# Fitting a minibinder to a histidine-rich site on a DinB-like protein

A surface rich in histidine poses an awkward chemical problem. Each imidazole ring can donate a hydrogen bond, accept one or pack against another ring, and its charge depends on its surroundings. The target here, a DinB-like domain-containing protein from Shouchella, presents several histidines among aromatic and charged side chains, with loops on either side.

The target sequence is: MHYHLHRQTEMEPRVNMLFSMVEENYERLRGLLEKVSEEELFYKGPGQAYNSIGQLLKHLAFVDLQWNYRIKEEPLPVELEKAYGPELDATGKLPAVESGSTIVDVLDAYDVVFQSFKETCKTLKDEELDKIIPYNDHTATIGWGIWHMADHSRYHQAHLVLMRKWFRQRQ

The starting binder, a 63-residue miniprotein, is: MTKDFNGFTLEEAREWLLENVEKLEPSQIQNLVEQFYEATGNSDHEALFALEEEVHEAWEALQ

Computed backbone of the complex, before any changes:
């Protein structure tokens, strides 16, 4: 086996390095979710006490969408916030996934966000990675923000693996 | 429920979560631990999962 980060010919070198970390984790995430049925997509774990795979994927897509617009220094369009958000509902829980959704529906929606982020990275210059932008009540560099997208994906991939393990153990 | 964990140590976040556990719905626990992760930049995912598990166990004990 040969392990490498994919090289994007349309990106500057430092941007490409960070983007490829996000891309690697995105591809791993999709691989973890092979053959997720509709029942498994909505399963909320033992006692229904957890976030479902569908909720976690919607959350991941929305957080990546927020980062894409922070990096662009543009407000998140209202229609995208309605389609992908909110981050948390009024009770502090991840929003529900639309009834009848399949894993394909959810992953296709996330792929729209990922491809938009990829297009943003094609426009970035390496020197822009050091630019300081607002991040909630903090600041971050754009480069740190891209790294954080990769880290946040890995954080929730462990939740996804656990949900799949629990679902199989229901037998 | 949300919480501003800015400046918290992991132990301080743990203490706050356990002190407030009876006010939580279980599906909020992961989100609160994520708020600690986001507010502090703590990327020790193993410790974050251990904290989430401990708070879930404390919540179940109250049922």
């Amino acid at each position: 086996m040969h392990y490498h980060l994919h090289r994007q010919t349309e990106m500057e070198p430092r941007v490409n390095m960070l983007f490829s970390m996000v891309e690697e984790n995105y591809e791993r995430l999709r691989g973890l979710l092979e053959k997720v049925s509709e029942e498994e997509l909505f399963y909320k774990g033992p006692g229904q006490a957890y976030n479902s795979i569908g909720q976690l994927l919607k959350h991941l897509a929305f957080v990546d969408l927020q980062w894409n617009y922070r990096i662009k220094e543009e407000p998140l369009p209202v229609e995208l916030e309605k389609a992908y958000g909110p981050e948390l509902d009024a009770t502090g829980k991840l929003p529900a996934v639309e009834s009848g959704s399949t894993i394909v529906d959810v992953l296709d929606a996330y792929d729209v966000v990922f491809q938009s982020f990829k297009e943003t990275c094609k426009t970035l210059k390496d020197e822009e990675l050091d630019k300081i932008i607002p991040y909630n009540d903090h600041t971050a560099t754009i480069g740190w923000g891209i790294w954080h997208m990769a880290d946040h994906s890995r954080y929730h991939q462990a939740h996804l693996v656990l949900m799949r393990k629990w679902f199989r153990q229901r037998q | 429920m949300t919480k501003d964990f800015n400046g918290f140590t992991l132990e301080e976040a743990r203490e706050w979560l356990l002190e407030n556990v009876e006010k939580l719905e279980p599906s909020q626990i992961q989100n609160l631990v994520e708020q600690f992760y986001e507010a502090t930049g703590n990327s020790d995912h193993e410790a974050l999962f251990a904290l989430e598990e401990e708070v879930h166990e404390a919540w179940e004990a109250l049922q």

The binder meets this site mainly through its second and third helices. All structures and outcomes described here are predictions from a structural model and have not been verified by experiment. Each variant is compared with the parent sequence, meaning the best design up to that point.

## 1. S27V

The binder's Ser27, early in helix 2, only grazes target residues Ala49, Asn51 and Lys93. With valine in its place, predicted binding is essentially unchanged, and the parent sequence is kept.

Val27 lies against all three residues and Tyr50, and its backbone hydrogen-bonds to that of Ala49. However, the binder's Glu25 and Asn31 stop packing against target Lys93 and Leu94, respectively, so gains and losses may cancel.

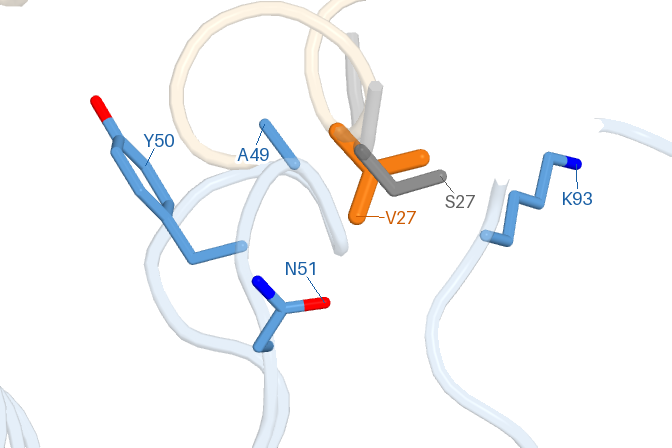
S27V, with the old side chain in gray, the new one in orange, and target Ala49, Tyr50, Asn51 and Lys93 in blue. Dashes in these pictures mark polar contacts in a single prediction; only those that persist from model to model count as bonds in the text.

## 2. E34T

Glu34, in the binder's helix 2, hydrogen-bonds to the target's His59, His152 and His156 and rests against His59 and Tyr155. When it becomes threonine, the modelled interaction gets weaker, and glutamate stays.

Thr34 touches Tyr155 and His156 but makes none of those hydrogen bonds, probably because it is too short to reach into the histidine cluster. The binder's Glu38 also shifts, giving up target Tyr135 and His148 for His152 and the backbone of Asn136.

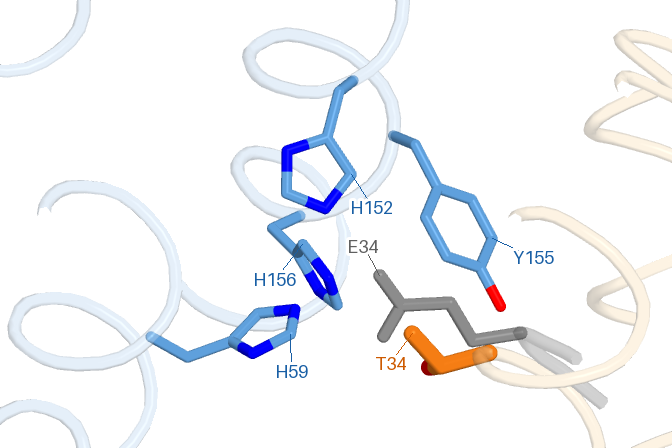
E34T beside target His59, His152, Tyr155 and His156.

## 3. N6S

Asn6 lies in a loop near the binder's N terminus, against target His138. The serine variant is neither a better nor a poorer predicted binder, and it is not carried forward.

Ser6 replaces the packing contact with a hydrogen bond to the same histidine. Either small polar side chain seems adequate here.

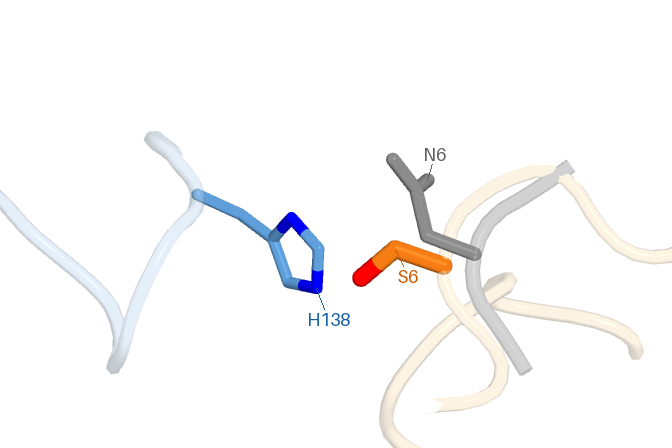
N6S beside target His138.

## 4. E38K/H45E

The binder's Glu38, in helix 2, hydrogen-bonds to target Tyr135 and His148. Its His45, in helix 3, hydrogen-bonds to target Asp151 and packs against Asp151, Arg154 and Tyr155. Replacing them with lysine and glutamate makes predicted binding much weaker, and both mutations are dropped.

The model finds no reliable bound arrangement. Lysine cannot accept hydrogen bonds as Glu38 does, and Glu45 would bring a negative charge close to Asp151. Either could be harmful, but this variant cannot separate them.

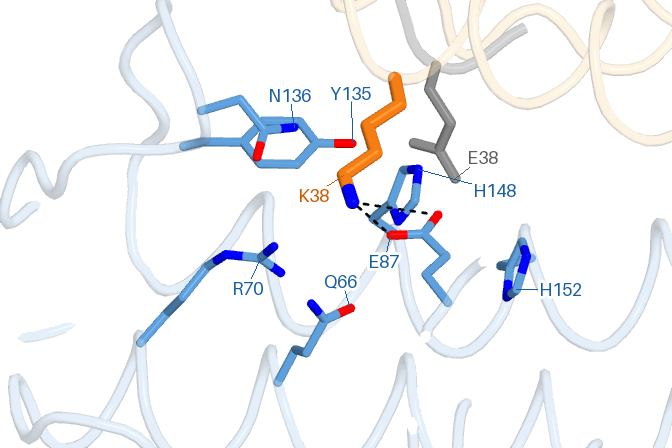
E38K, with target residues including Glu87, Tyr135, His148 and His152.

## 5. N6T/L48I

Here threonine replaces the binder's Asn6, which touches target His138, and isoleucine replaces Leu48, which leans on target Tyr155 from helix 3. The result is a far poorer predicted binder, so the parent sequence stands.

The binder's placement is too uncertain to read new contacts. Both new side chains branch at the β-carbon, which restricts the backbone and could spoil a close fit. The tolerance of serine at position 6 casts some suspicion on L48I, but does not clear threonine.

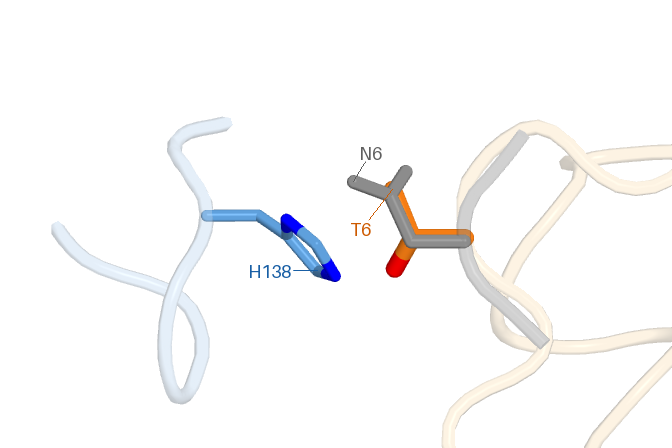
N6T beside target His138.

## 6. E52K

Glu52, in the binder's helix 3, lies against target His159 and hydrogen-bonds to it. On reversing its charge with lysine, the modelled interaction gets much weaker, and the mutation is discarded.

No dependable pose emerges, and this time a single mutation is responsible. His159 probably needs a hydrogen-bond acceptor opposite it, and it would repel lysine if it carries any positive charge.

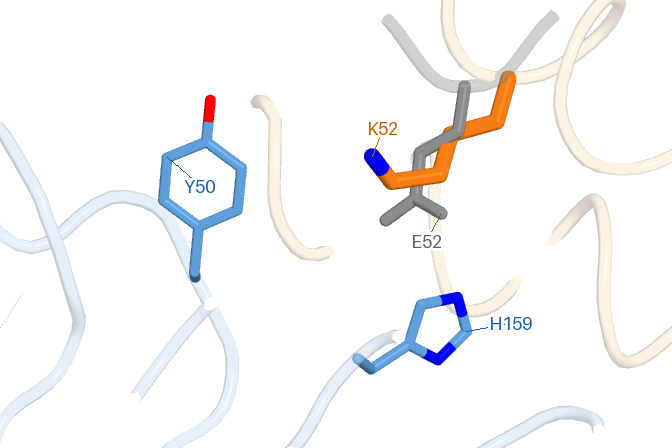
E52K near target Tyr50 and His159.

## 7. E34Y/H56Y

Tyrosines replace two binder residues: Glu34, which bonds to target His59, His152 and His156, and His56, which touches target Ala49 and Tyr50 from helix 3. Predicted binding is stronger, and this variant becomes the parent sequence.

Tyr34 gives up the bonds to the histidines but packs among His59, Glu87, His152 and Tyr155 and hydrogen-bonds to Glu87. Tyr56 rests on Tyr50, which the binder's Pro26 and Ser27 now also contact. Unlike threonine, tyrosine seems long enough to fill the space at position 34, trading polar bonds for ring packing. The gain cannot be assigned to either mutation alone.

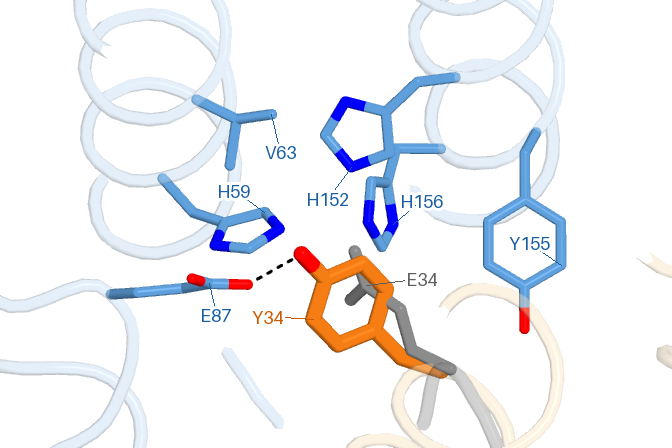
E34Y among target His59, Val63, Glu87, His152, Tyr155 and His156.

## 8. S27V

In the new parent sequence, the binder's Ser27 touches target Tyr50 and shares a backbone hydrogen bond with Ala49. Valine again leaves predicted binding about the same, and serine is retained.

Val27 keeps that bond and adds packing against Ala49, Asn51 and Lys93. Elsewhere, hydrogen bonds are exchanged: the binder's Gln28 and Tyr56 gain them to the target backbone, while Ser43 and Glu52 lose theirs to target Asp151 and Tyr155. More contact at one position need not improve the whole interface.

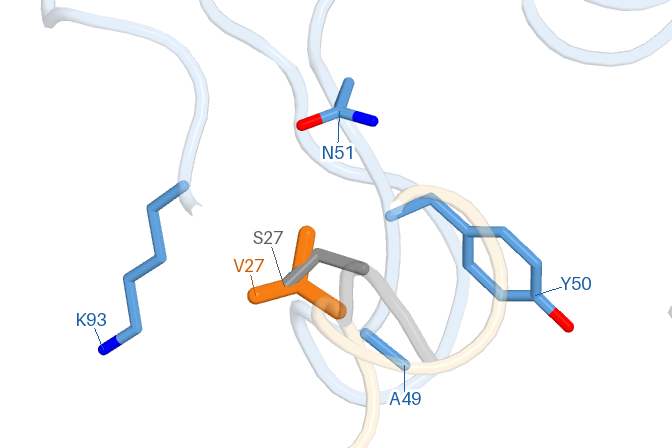
S27V among target Ala49, Tyr50, Asn51 and Lys93.

## 9. Q35E/L48S

The binder's Gln35, in helix 2, packs against target Leu88, and its Leu48 against target Tyr155. With glutamate and serine at these positions, the modelled interaction gets far weaker. Neither mutation is kept.

Glu35 has no lasting contact with the target, Ser48 still touches Tyr155, and the binder's Tyr34 leaves target His59. A charge is poorly suited to lying against leucine, and serine covers much less of an aromatic ring than leucine does, so both may contribute. Both variants that replace Leu48 fare badly, but each carries a second mutation.

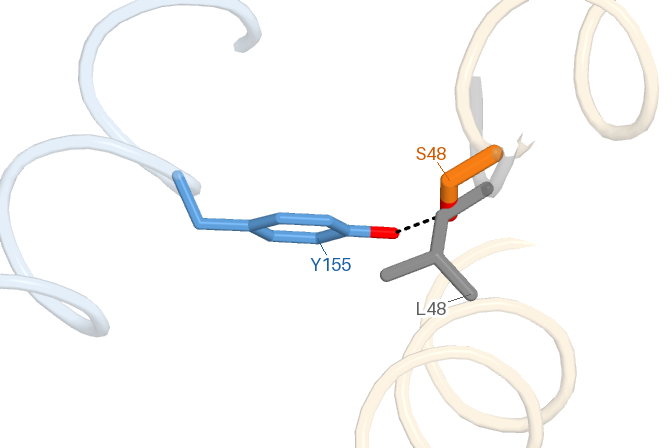
L48S beside target Tyr155.

## 10. F49H

Phe49, in the binder's helix 3, sits against target Tyr155, Ala158 and His159. Exchanging it for histidine gives a better predicted binder, which becomes the parent sequence.

His49 keeps all three contacts and adds a hydrogen bond to the backbone of Tyr155. A ring that both packs and bonds probably suits this partly polar patch, enough to outweigh a few packing contacts lost elsewhere.

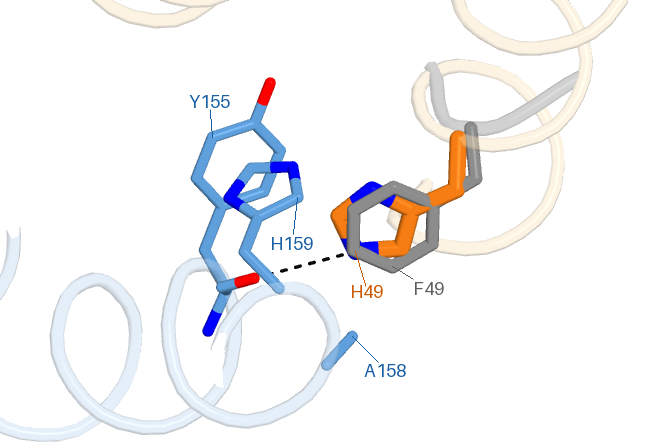
F49H beside target Tyr155, Ala158 and His159.

## 11. A39Q

The binder's Ala39, in helix 2, hydrogen-bonds through its backbone to target His138. With glutamine here, the modelled interaction gets stronger, and the mutation joins the parent sequence.

The backbone bond remains, and the new side chain makes no evident contact of its own. The binder's Tyr34 and Gln35 regain packing against target Glu87 and Leu88, lost in the preceding step. The helix may settle a little differently, but the contacts at position 39 do not explain the gain.

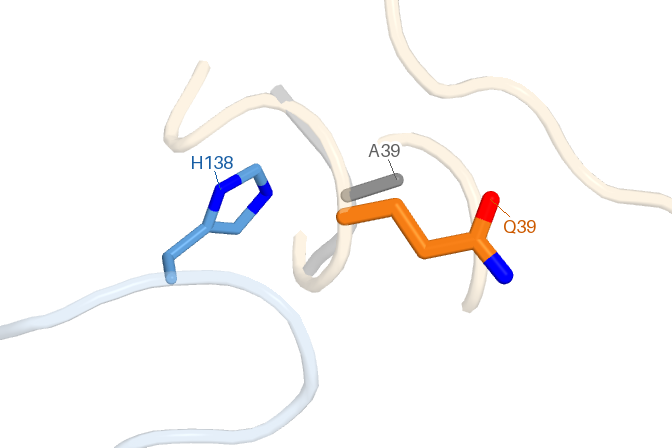
A39Q near target His138.

## 12. Q39P

Proline now replaces the binder's Gln39, whose backbone bonds to target His138. Predicted binding is much weaker, so glutamine remains.

Pro39 makes no persistent contact with the target, and the binder's Asn31 loses its hold on target Asn51 and Leu88. Proline lacks an amide hydrogen and constrains the backbone. It probably distorts a helix that alanine and glutamine both support.

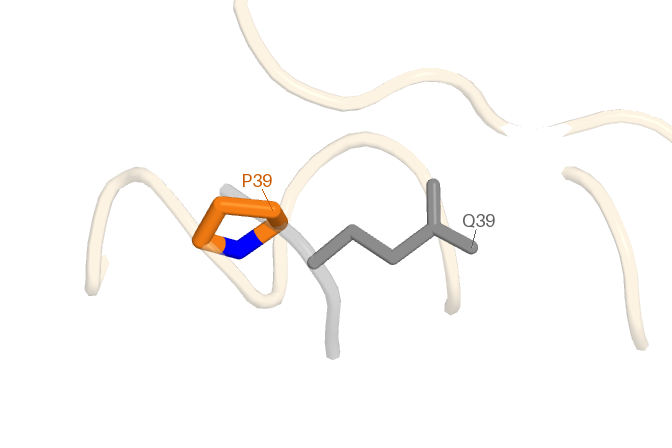
Q39P, with the previous binder superimposed on the new pose and no target residue close enough to be drawn.

## 13. Q28N

Gln28, early in the binder's helix 2, rests against target Lys93. Shortening it to asparagine yields a poorer predicted binder, and the mutation is set aside.

Asn28 still touches Lys93 and even adds a hydrogen bond to the backbone of Thr91, so the contacts do not account for the result. Asparagine's lower preference for helices is one possible cause.

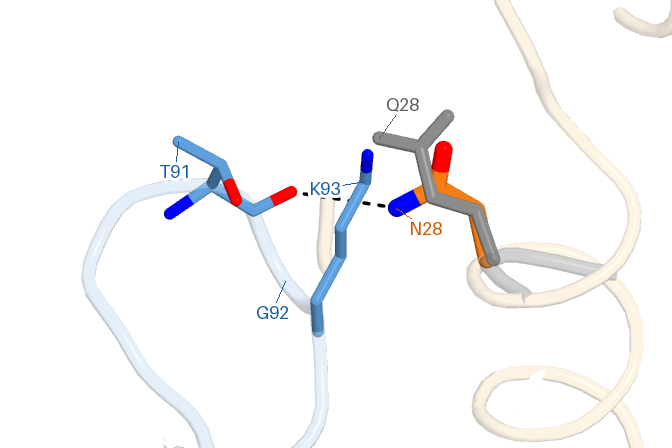
Q28N beside target Thr91, Gly92 and Lys93.

## 14. Q35M

The binder's Gln35, which lies against target Leu88, becomes methionine. The modelled interaction holds roughly steady, and the parent sequence is unchanged.

Met35 packs on the same leucine, which the binder's Tyr34 now touches too. A long, uncharged side chain appears sufficient, with no clear reward for making it more hydrophobic.

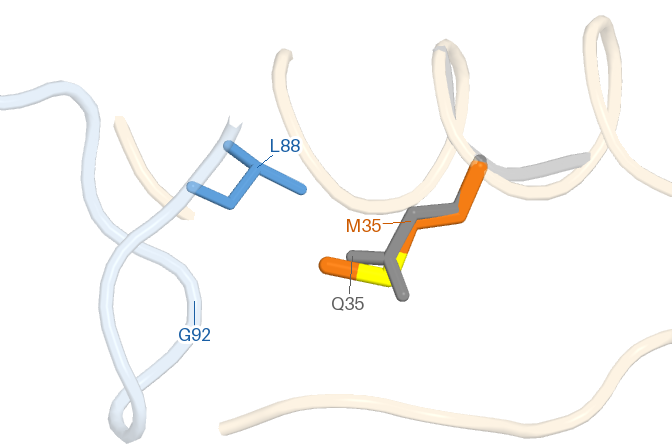
Q35M near target Leu88 and Gly92.

## 15. P26E

Pro26, at the start of the binder's helix 2, contacts target Ala49 and Tyr50. Predicted binding is weaker with glutamate, and proline is kept.

Glu26 touches only Ala49, and the binder's Ser27 loses its backbone bond to that residue. Farther away, the binder's Ser43 lets go of target Asp151. Proline is well suited to the start of a helix, where its rigid ring probably holds the binder in register with the target loop.

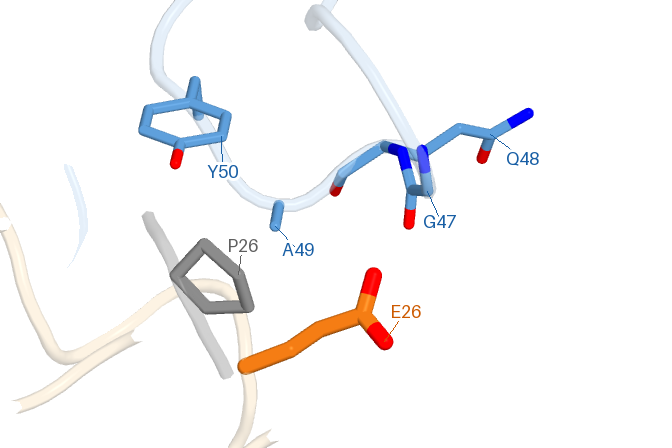
P26E near target Gly47, Gln48, Ala49 and Tyr50.

## 16. Y37Q

Tyr37, in the binder's helix 2, packs against target His148, His152 and Tyr155, and hydrogen-bonds to Asp151 and the backbone of His152. The glutamine variant is a much poorer predicted binder and is not adopted.

Gln37 only brushes Asp151 and Tyr155, and the binder's Ser43 also loses its bond to Asp151. Glutamine can form hydrogen bonds, but it apparently lacks the reach and flat surface needed here.

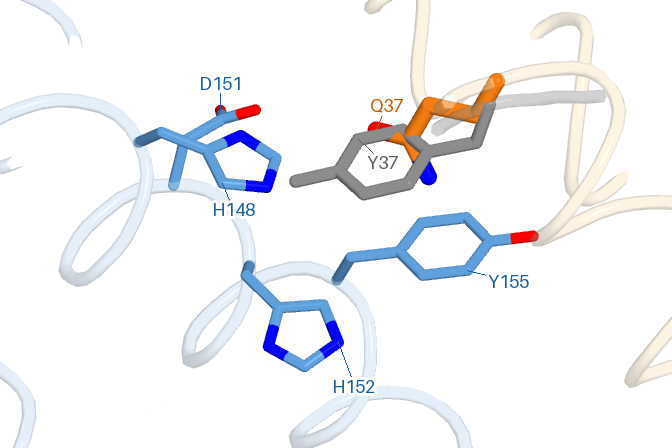
Y37Q among target His148, Asp151, His152 and Tyr155.

## What the target asks of a binder

The best design carries E34Y/A39Q/F49H/H56Y. Its predicted binding is much stronger than that of the starting binder, and its interface is modelled with confidence.

Its sequence is: MTKDFNGFTLEEAREWLLENVEKLEPSQIQNLVYQFYEQTGNSDHEALHALEEEVYEAWEALQ

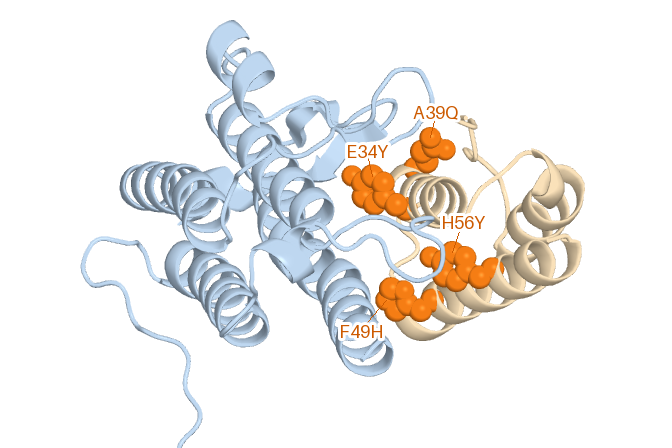
The final complex, with the target in pale blue, the binder in pale orange, and side chains that differ from the start as orange spheres.

At the center of the site, the predictions favor rings that also form hydrogen bonds. The binder's Tyr37 and His49 have direct support from single mutations, and both lie against target Tyr155. Tyr34, reaching across the target's histidines to Glu87, and Tyr56, on target Tyr50, are supported as a pair.

Around these rings, the predictions favor an acceptor such as Glu52 opposite target His159. The binder's Glu38 (facing Tyr135 and His148), His45 (facing Asp151) and Leu48 (facing Tyr155) seem worth keeping, although they are changed only in double mutants. Helix 2 does best with proline at its start and glutamine at positions 28 and 39. There is more freedom at binder position 6 (asparagine or serine), position 27 (serine or valine) and position 35 (glutamine or methionine).

The changes to avoid, on these predictions, are shorter side chains at binder positions 28, 34 and 37, a positive charge at 52, glutamate at 26 and proline at 39.